User: The target is a VOC family protein from Pseudomonadota.

Target sequence: MRLYGQRVFVEDLKSARQFYHEVLGLSIDWEDADAIGFDIGATLIIEAVGDTDEGDEGGTLVGRFVGCSLAVNDIEASYRSLVEKGVTFSGPPERQHWGGVLAYFRDPYGNVLTLLGE

Starting minibinder: MTEEEYAGALGRAHFAVNRAAARTDDPEAEMALFTGYSDLDYATPEQRREFAQEFLDALERHGVRDPELERILRRIVAS

Folding the sequences together gives this model.
Amino acid sequence: MRLYGQRVFVEDLKSARQFYHEVLGLSIDWEDADAIGFDIGATLIIEAVGDTDEGDEGGTLVGRFVGCSLAVNDIEASYRSLVEKGVTFSGPPERQHWGGVLAYFRDPYGNVLTLLGE
Amino acid sequence: MTEEEYAGALGRAHFAVNRAAARTDDPEAEMALFTGYSDLDYATPEQRREFAQEFLDALERHGVRDPELERILRRIVAS
Repeated sequence: MRLYGQRVFVEDLKSARQFYHEVLGLSIDWEDADAIGFDIGATLIIEAVGDTDEGDEGGTLVGRFVGCSLAVNDIEASYRSLVEKGVTFSGPPERQHWGGVLAYFRDPYGNVLTLLGE
Repeated sequence: MTEEEYAGALGRAHFAVNRAAARTDDPEAEMALFTGYSDLDYATPEQRREFAQEFLDALERHGVRDPELERILRRIVAS
């Protein structure tokens, strides 16, 4: 048994594709009408919710702290590059007591993802 | 606490962090929630009690009140 992926919900798949592929530089593994799978070792599944007026509970799924971490080789360089591209971070990379370095950023829909460095 | 019980506690803590973050306007309180959860997610079994106590202390410093999150963390501290 192996972790296949993590789902993240967005309101508009076209603009999400621009953010996750173009801005973050993630490689597209697969794509269909309602979701894009990005290869990050496991699959980051960016999934469109229904429109704002329709009855699914998609609004409560968007804009969450995802809780998964994206490991990078040089978190200071990644942070600077992404800030320069306009990505909103909660703050600069900070070392934790367990030794890792963390930074939190938001996609255009308010979902919070985590960078992990050494 | 068993590994299965800890995994369940992390899942409930993740939900509680999202609930608490939605109720705060303070960016520092929000950061404390994300960092506290992330530290617990990476904690070795030996680090769990200390990290849970640090998380409780951070919630108090930032005025974050979430009874369920506090209960989860106290259980980890007591384990």

Model: Every structure and outcome here reflects how a prediction model sees the interface, not a laboratory measurement.

User: The first trial is M31Q. In helix 2 of the binder, M31 rests against the target's S90 and Y104. What happens?

Model: Predicted binding is essentially unchanged. Glutamine still touches Y104 and forms a hydrogen bond to S90, so a polar side chain of similar length seems an even trade. The starting design remains the template, the best design so far, on which each trial builds.

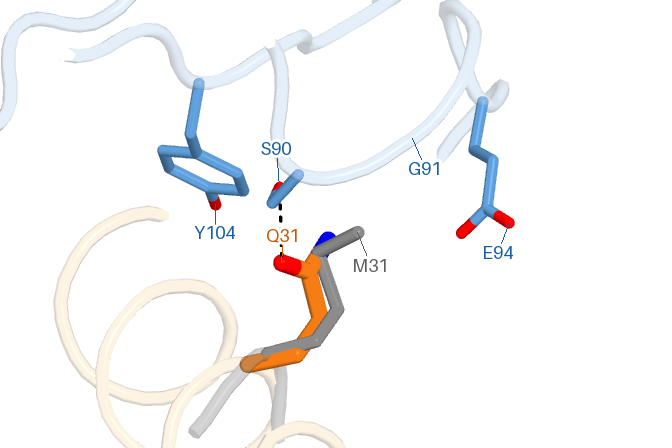
M31Q, with the old side chain in gray, the new one in orange, and target S90, G91, E94 and Y104 in blue. Only one of the repeated predictions is pictured each time, with dashes for its possible hydrogen bonds; the text counts only contacts that most of the models share.

User: What about F34G/Y37E? Both helix 2 rings touch target F65, and F34 also meets V112 and Y104, bonding to the latter through its backbone.

Model: Predicted affinity decreases sharply, and the model cannot place the binder reliably. Removing both rings probably uncovers a hydrophobic patch, and glycine may loosen the helix, but the two effects cannot be separated.

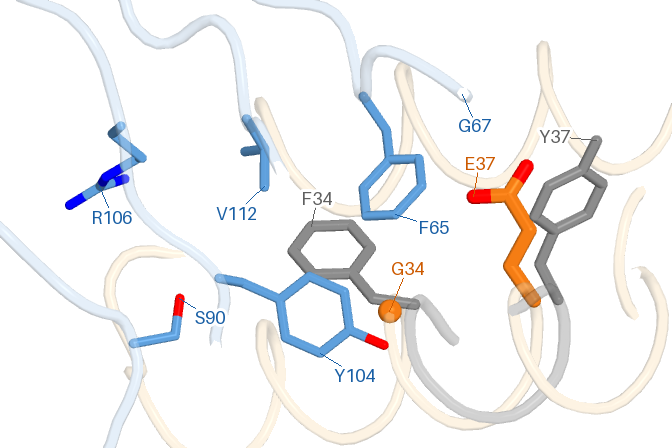
F34G/Y37E beside target F65, G67, Y104 and V112.

User: And S38H? This helix 2 serine hydrogen-bonds to target Y104.

Model: Predicted binding is improved, and S38H enters the template. Histidine reaches target F65, G67, L102, Y104 and T114, with a hydrogen bond to T114. Its ring appears to fill space that serine leaves empty while offering a polar partner. Other contacts shift too: binder N18 now touches target R64, and binder D39 bonds to target H97 but loses its packing against W98.

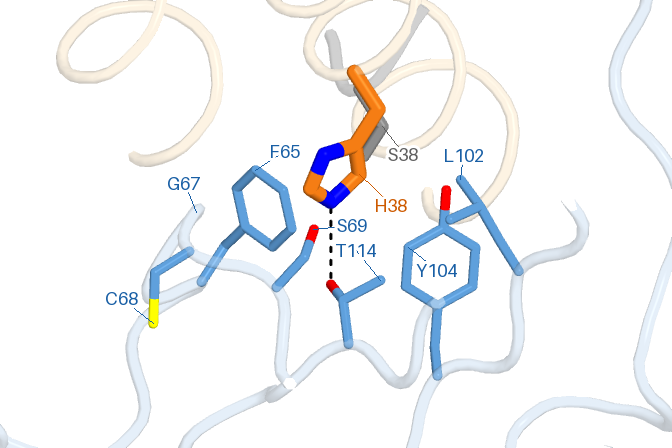
S38H among target F65, G67, L102, Y104 and T114.

User: How does H14W/E30N fare? H14, in helix 1, touches target F65 and bonds to the backbone of F65 and V66. E30, in helix 2, forms a salt bridge with target R106.

Model: By the model, this variant is much less likely to bind, and no dependable arrangement emerges. Tryptophan may be too bulky to preserve the backbone bonds, while asparagine lacks the charge for a salt bridge. Either could contribute.

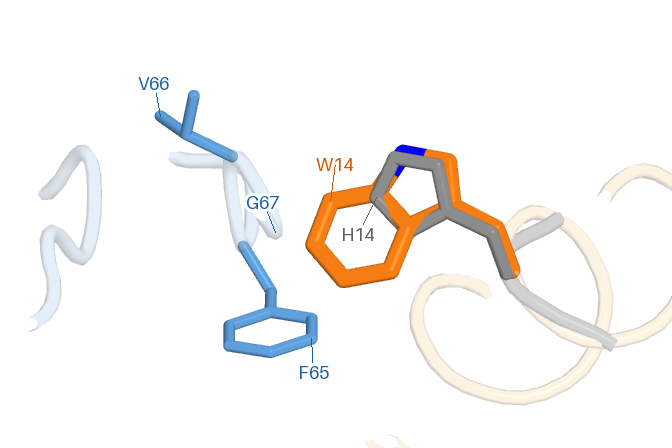
H14W overlaid on the template's pose, with target F65, V66 and G67.

User: What does Y42I do? Y42, in helix 2, bonds to target S69 and lies against W98 and L116.

Model: It greatly reduces predicted binding and leaves the binder's position uncertain. A shorter, branched side chain probably cannot span the surface that the ring covers.

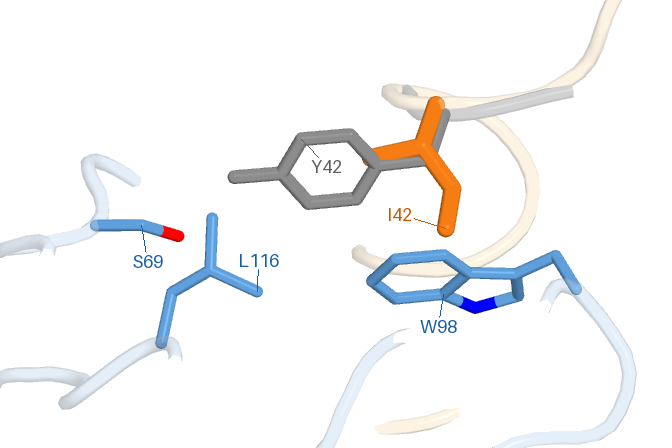
Y42I overlaid on the template's pose, with target S69, W98 and L116.

User: Next is F34M, where the binder's ring contacts target F65, Y104 and V112.

Model: Predicted affinity increases, so F34M is carried forward. Methionine touches the same residues, and the contacts alone do not explain the gain. Its flexible hydrophobic chain may simply fit the patch more comfortably.

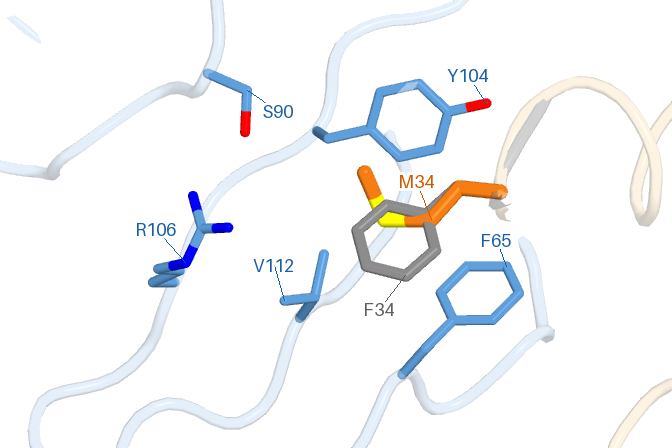
F34M beside target F65, Y104 and V112.

User: What about H14E, at the histidine that touches target F65 and bonds to the F65 and V66 backbone?

Model: Predicted binding is strongly reduced. Glutamate bonds to the backbone of target G67 instead and gives up the histidine's contacts, while binder T35 loses its bond to target Y104. This loop seems to suit a compact ring that can donate a hydrogen bond, which a carboxylate cannot.

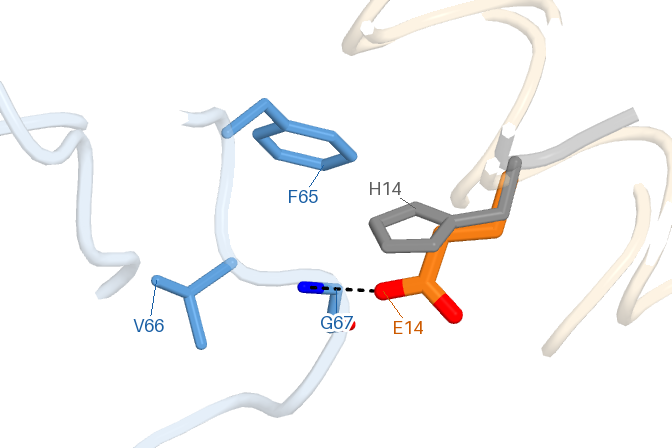
H14E beside target F65, V66 and G67.

User: And T35L/Y42D, both in helix 2? T35 bonds to target Y104, while Y42 contacts target S69, W98 and L116.

Model: There is a large decrease in predicted affinity, with no trustworthy model of the complex. Aspartate puts a short, charged group where a ring covered hydrophobic surface, and leucine removes threonine's hydroxyl. Both are plausible costs, but neither is isolated here.

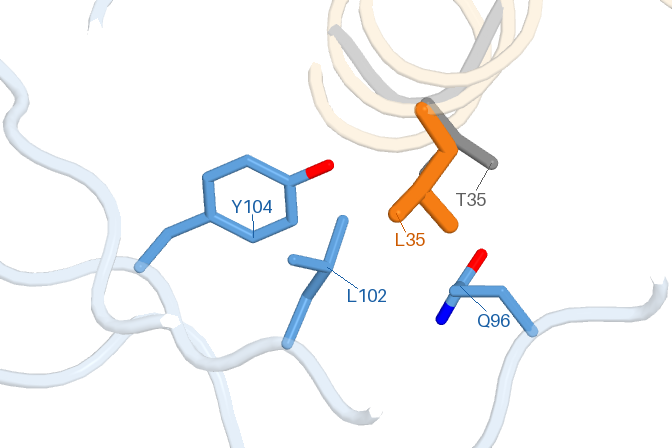
T35L overlaid on the template's pose, with target Q96, L102 and Y104.

User: Consider N18D/F51Q. N18, in helix 1, touches target R64 and F65 and bonds to the F65 backbone. F51, in helix 3, leans on target H97 and W98.

Model: The model finds binding far less likely and settles on no clear placement. Aspartate lacks asparagine's hydrogen bond donor, and glutamine lacks an aromatic face, so the pair may weaken two separate parts of the interface.

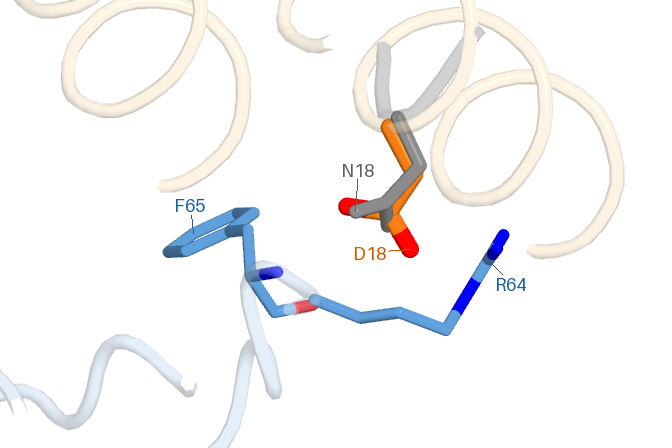
N18D overlaid on the template's pose, with target R64 and F65.

User: What happens with M31L, at the methionine touching target S90 and Y104?

Model: Predicted affinity stays about level, and the template keeps M31. Leucine holds on to Y104 but not S90, and binder T35 loses its bond to Y104. Neither lost contact appears essential.

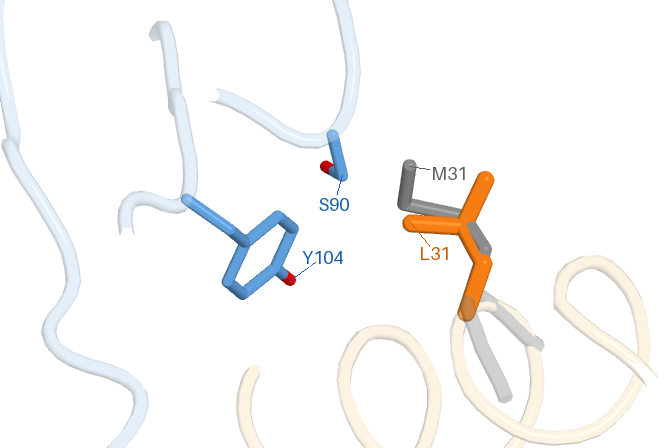
M31L beside target S90 and Y104.

User: How about N18V? The asparagine lies against target R64 and F65 and bonds to the latter's backbone.

Model: Predicted binding is heavily reduced, and the binder has no well-defined position. Valine's side chain cannot make that hydrogen bond, and its branching near the backbone may also suit the helix poorly.

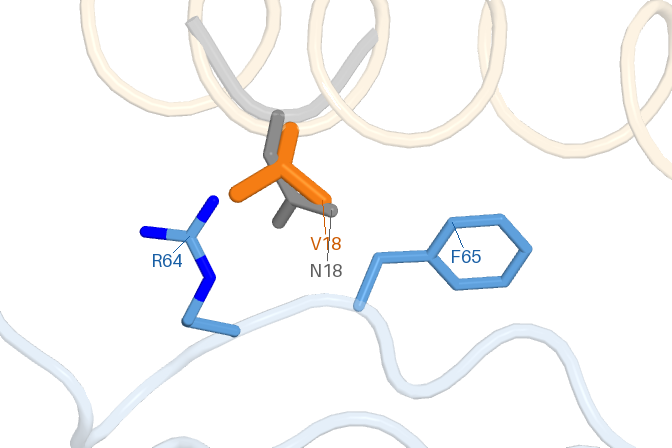
N18V overlaid on the template's pose, with target R64 and F65.

User: And N18I, with a larger side chain facing the same target residues?

Model: Predicted affinity again decreases steeply relative to the template, without a reliable placement. Extra hydrophobic surface apparently does not substitute for the amide's bond to the target backbone.

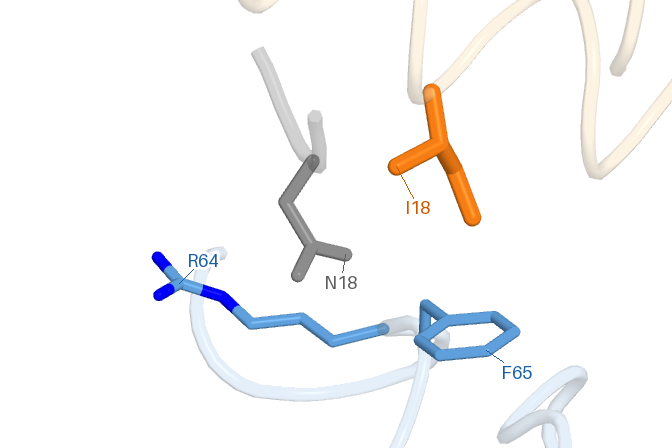
N18I beside target R64 and F65.

User: What does F51L do to the helix 3 ring that meets target H97 and W98?

Model: The variant is much less likely to bind, by the model. Leucine only grazes H97 and no longer reaches W98. Binder D39 also loses H97, though it gains packing against W98, and binder N18 loses target R64. The broad ring probably supports this target loop in a way leucine cannot.

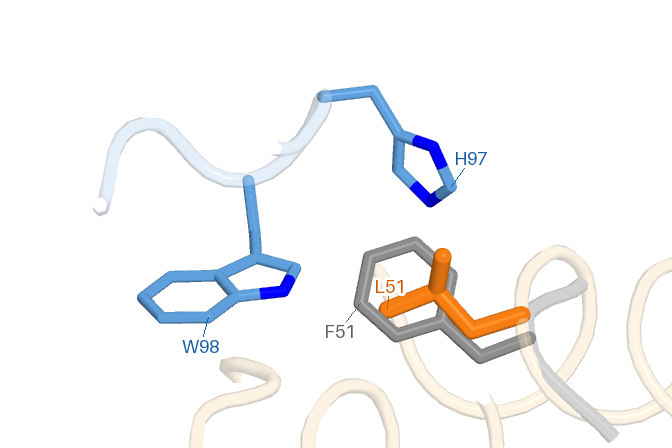
F51L beside target H97 and W98.

User: Next is H38Y. The histidine sits among target F65, G67, L102, Y104 and T114, bonding to T114.

Model: Predicted binding is greatly reduced. Yet tyrosine keeps those contacts and adds a bond to the backbone of target C68, while binder N18 loses its packing against F65. The contacts do not readily explain so large a drop, but the bigger ring may crowd the site.

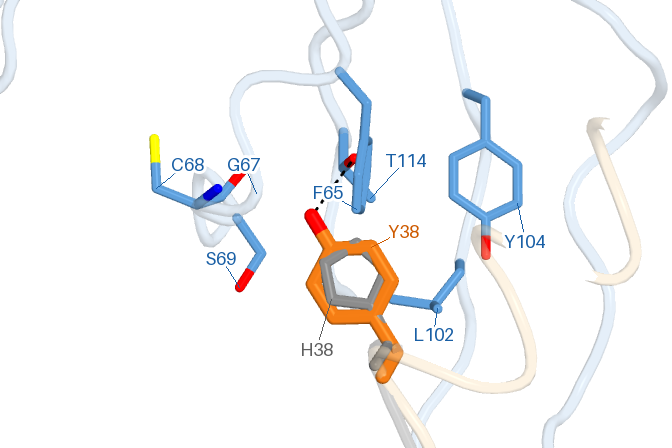
H38Y among target F65, G67, C68, L102, Y104 and T114.

User: What about A21L? This helix 1 alanine makes no consistent contact with the target.

Model: Predicted affinity increases, and A21L joins the template. Leucine reaches target F65, and binder H14 gains packing against target V66, although binder T35 loses its bond to target Y104. The longer side chain likely buries more of the F65 ring.

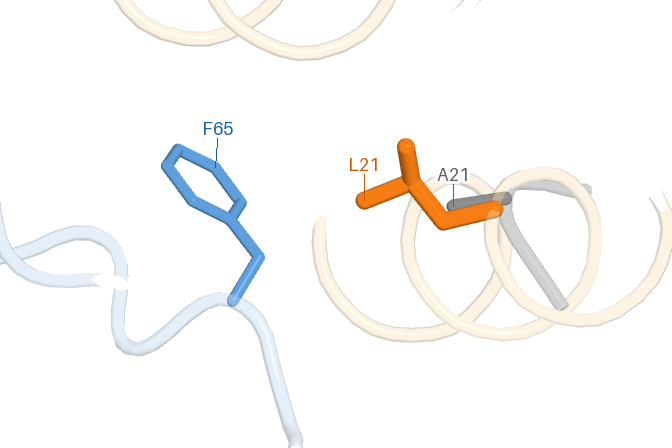
A21L beside target F65.

User: And F15A/Y42F? F15, in helix 1, touches target D56. Y42 bonds to target S69 and rests on W98 and L116.

Model: Predicted binding is improved, and the template takes both replacements. A15 has no lasting target contact, while F42 touches S69, W98 and L116 without the hydrogen bond. The ring at 42 seems sufficient, and removing a hydrophobic group beside an aspartate may help, but neither replacement can be credited alone.

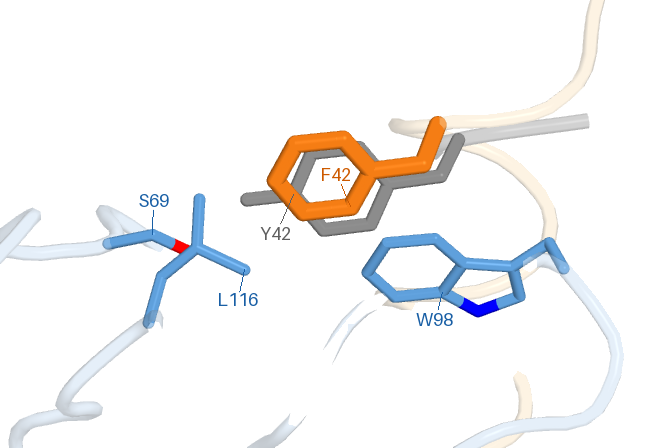
Y42F beside target S69, W98 and L116.

User: How does Y37R fare? This helix 2 tyrosine lies against target F65 and G67.

Model: Binding becomes far less likely in the model, which cannot position the binder with confidence. A flexible, charged side chain is probably a poor substitute for a flat ring against this loop.

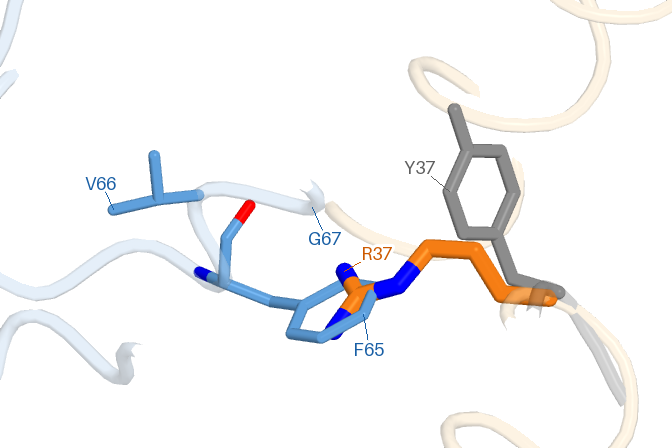
Y37R overlaid on the template's pose, with target F65, V66 and G67.

User: What about F42I, where phenylalanine contacts target S69, W98 and L116?

Model: Predicted affinity decreases by a wide margin. Isoleucine retains only W98, and a salt bridge gained between binder E30 and target R106 does not compensate. As with Y42I, the reach of an aromatic ring appears to matter.

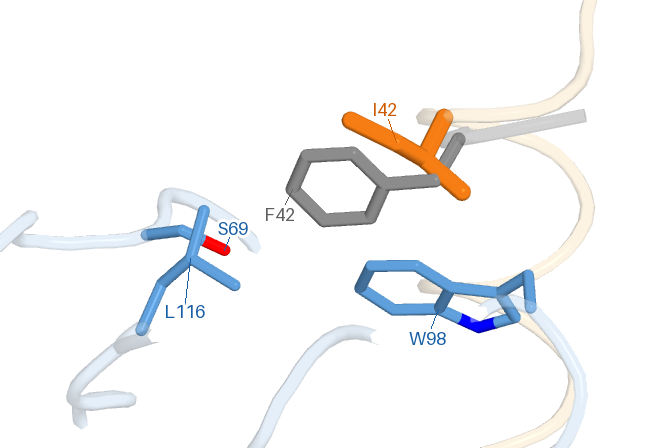
F42I beside target S69, W98 and L116.

User: And M31L/F42Y? M31 now touches only target Y104, and F42 meets target S69, W98 and L116.

Model: Predicted binding is about the same, so the template stands. Leucine keeps Y104, tyrosine restores the S69 hydrogen bond alongside W98 and L116, and binder E30 pairs with target R106. Since M31L alone is roughly neutral on an earlier template, either ring probably serves at 42.

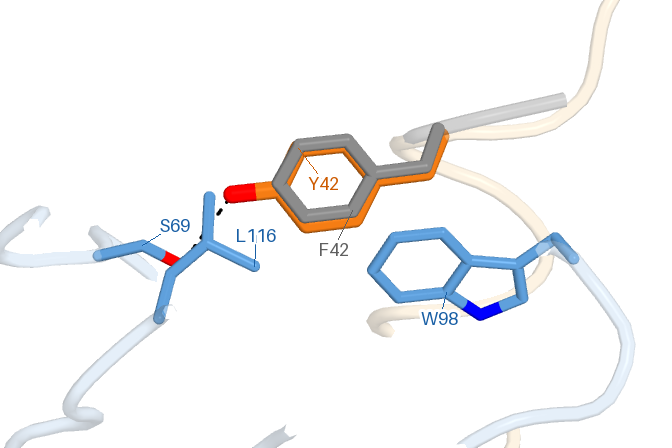
F42Y beside target S69, W98 and L116.

User: Which design is best overall?

Model: The template carrying F15A/A21L/F34M/S38H/Y42F. Its predicted binding is greatly improved over the start, and its interface is modelled with confidence.

Its sequence is: MTEEEYAGALGRAHAAVNRALARTDDPEAEMALMTGYHDLDFATPEQRREFAQEFLDALERHGVRDPELERILRRIVAS

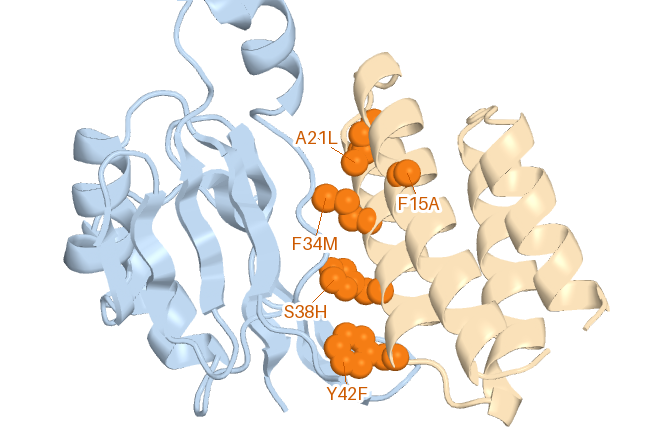
The whole final complex, with the target pale blue, the binder pale orange, and side chains that differ from the start as orange spheres.

User: What does this target want from a binder?

Model: The predictions favor surrounding target F65 with hydrophobic side chains: leucine at binder position 21, methionine at 34 and tyrosine at 37. Binder H14 and N18 complement these with hydrogen bonds to the backbone of the same target loop. At 38, histidine is favored over both smaller serine and larger tyrosine, reaching across to target L102, Y104 and T114.

Around target H97 and W98, the model favors aromatic rings at binder positions 42 and 51. Binder D39 and E54 add hydrogen bonds there, though neither is varied. Position 31 tolerates methionine, glutamine or leucine, and 15 appears not to need a ring.

The predictions argue against aliphatic replacements at 18, 42 and 51, glutamate at 14 and arginine at 37. They appear to reward a side chain whose size and shape fit the site more than one that merely adds a hydrogen bond.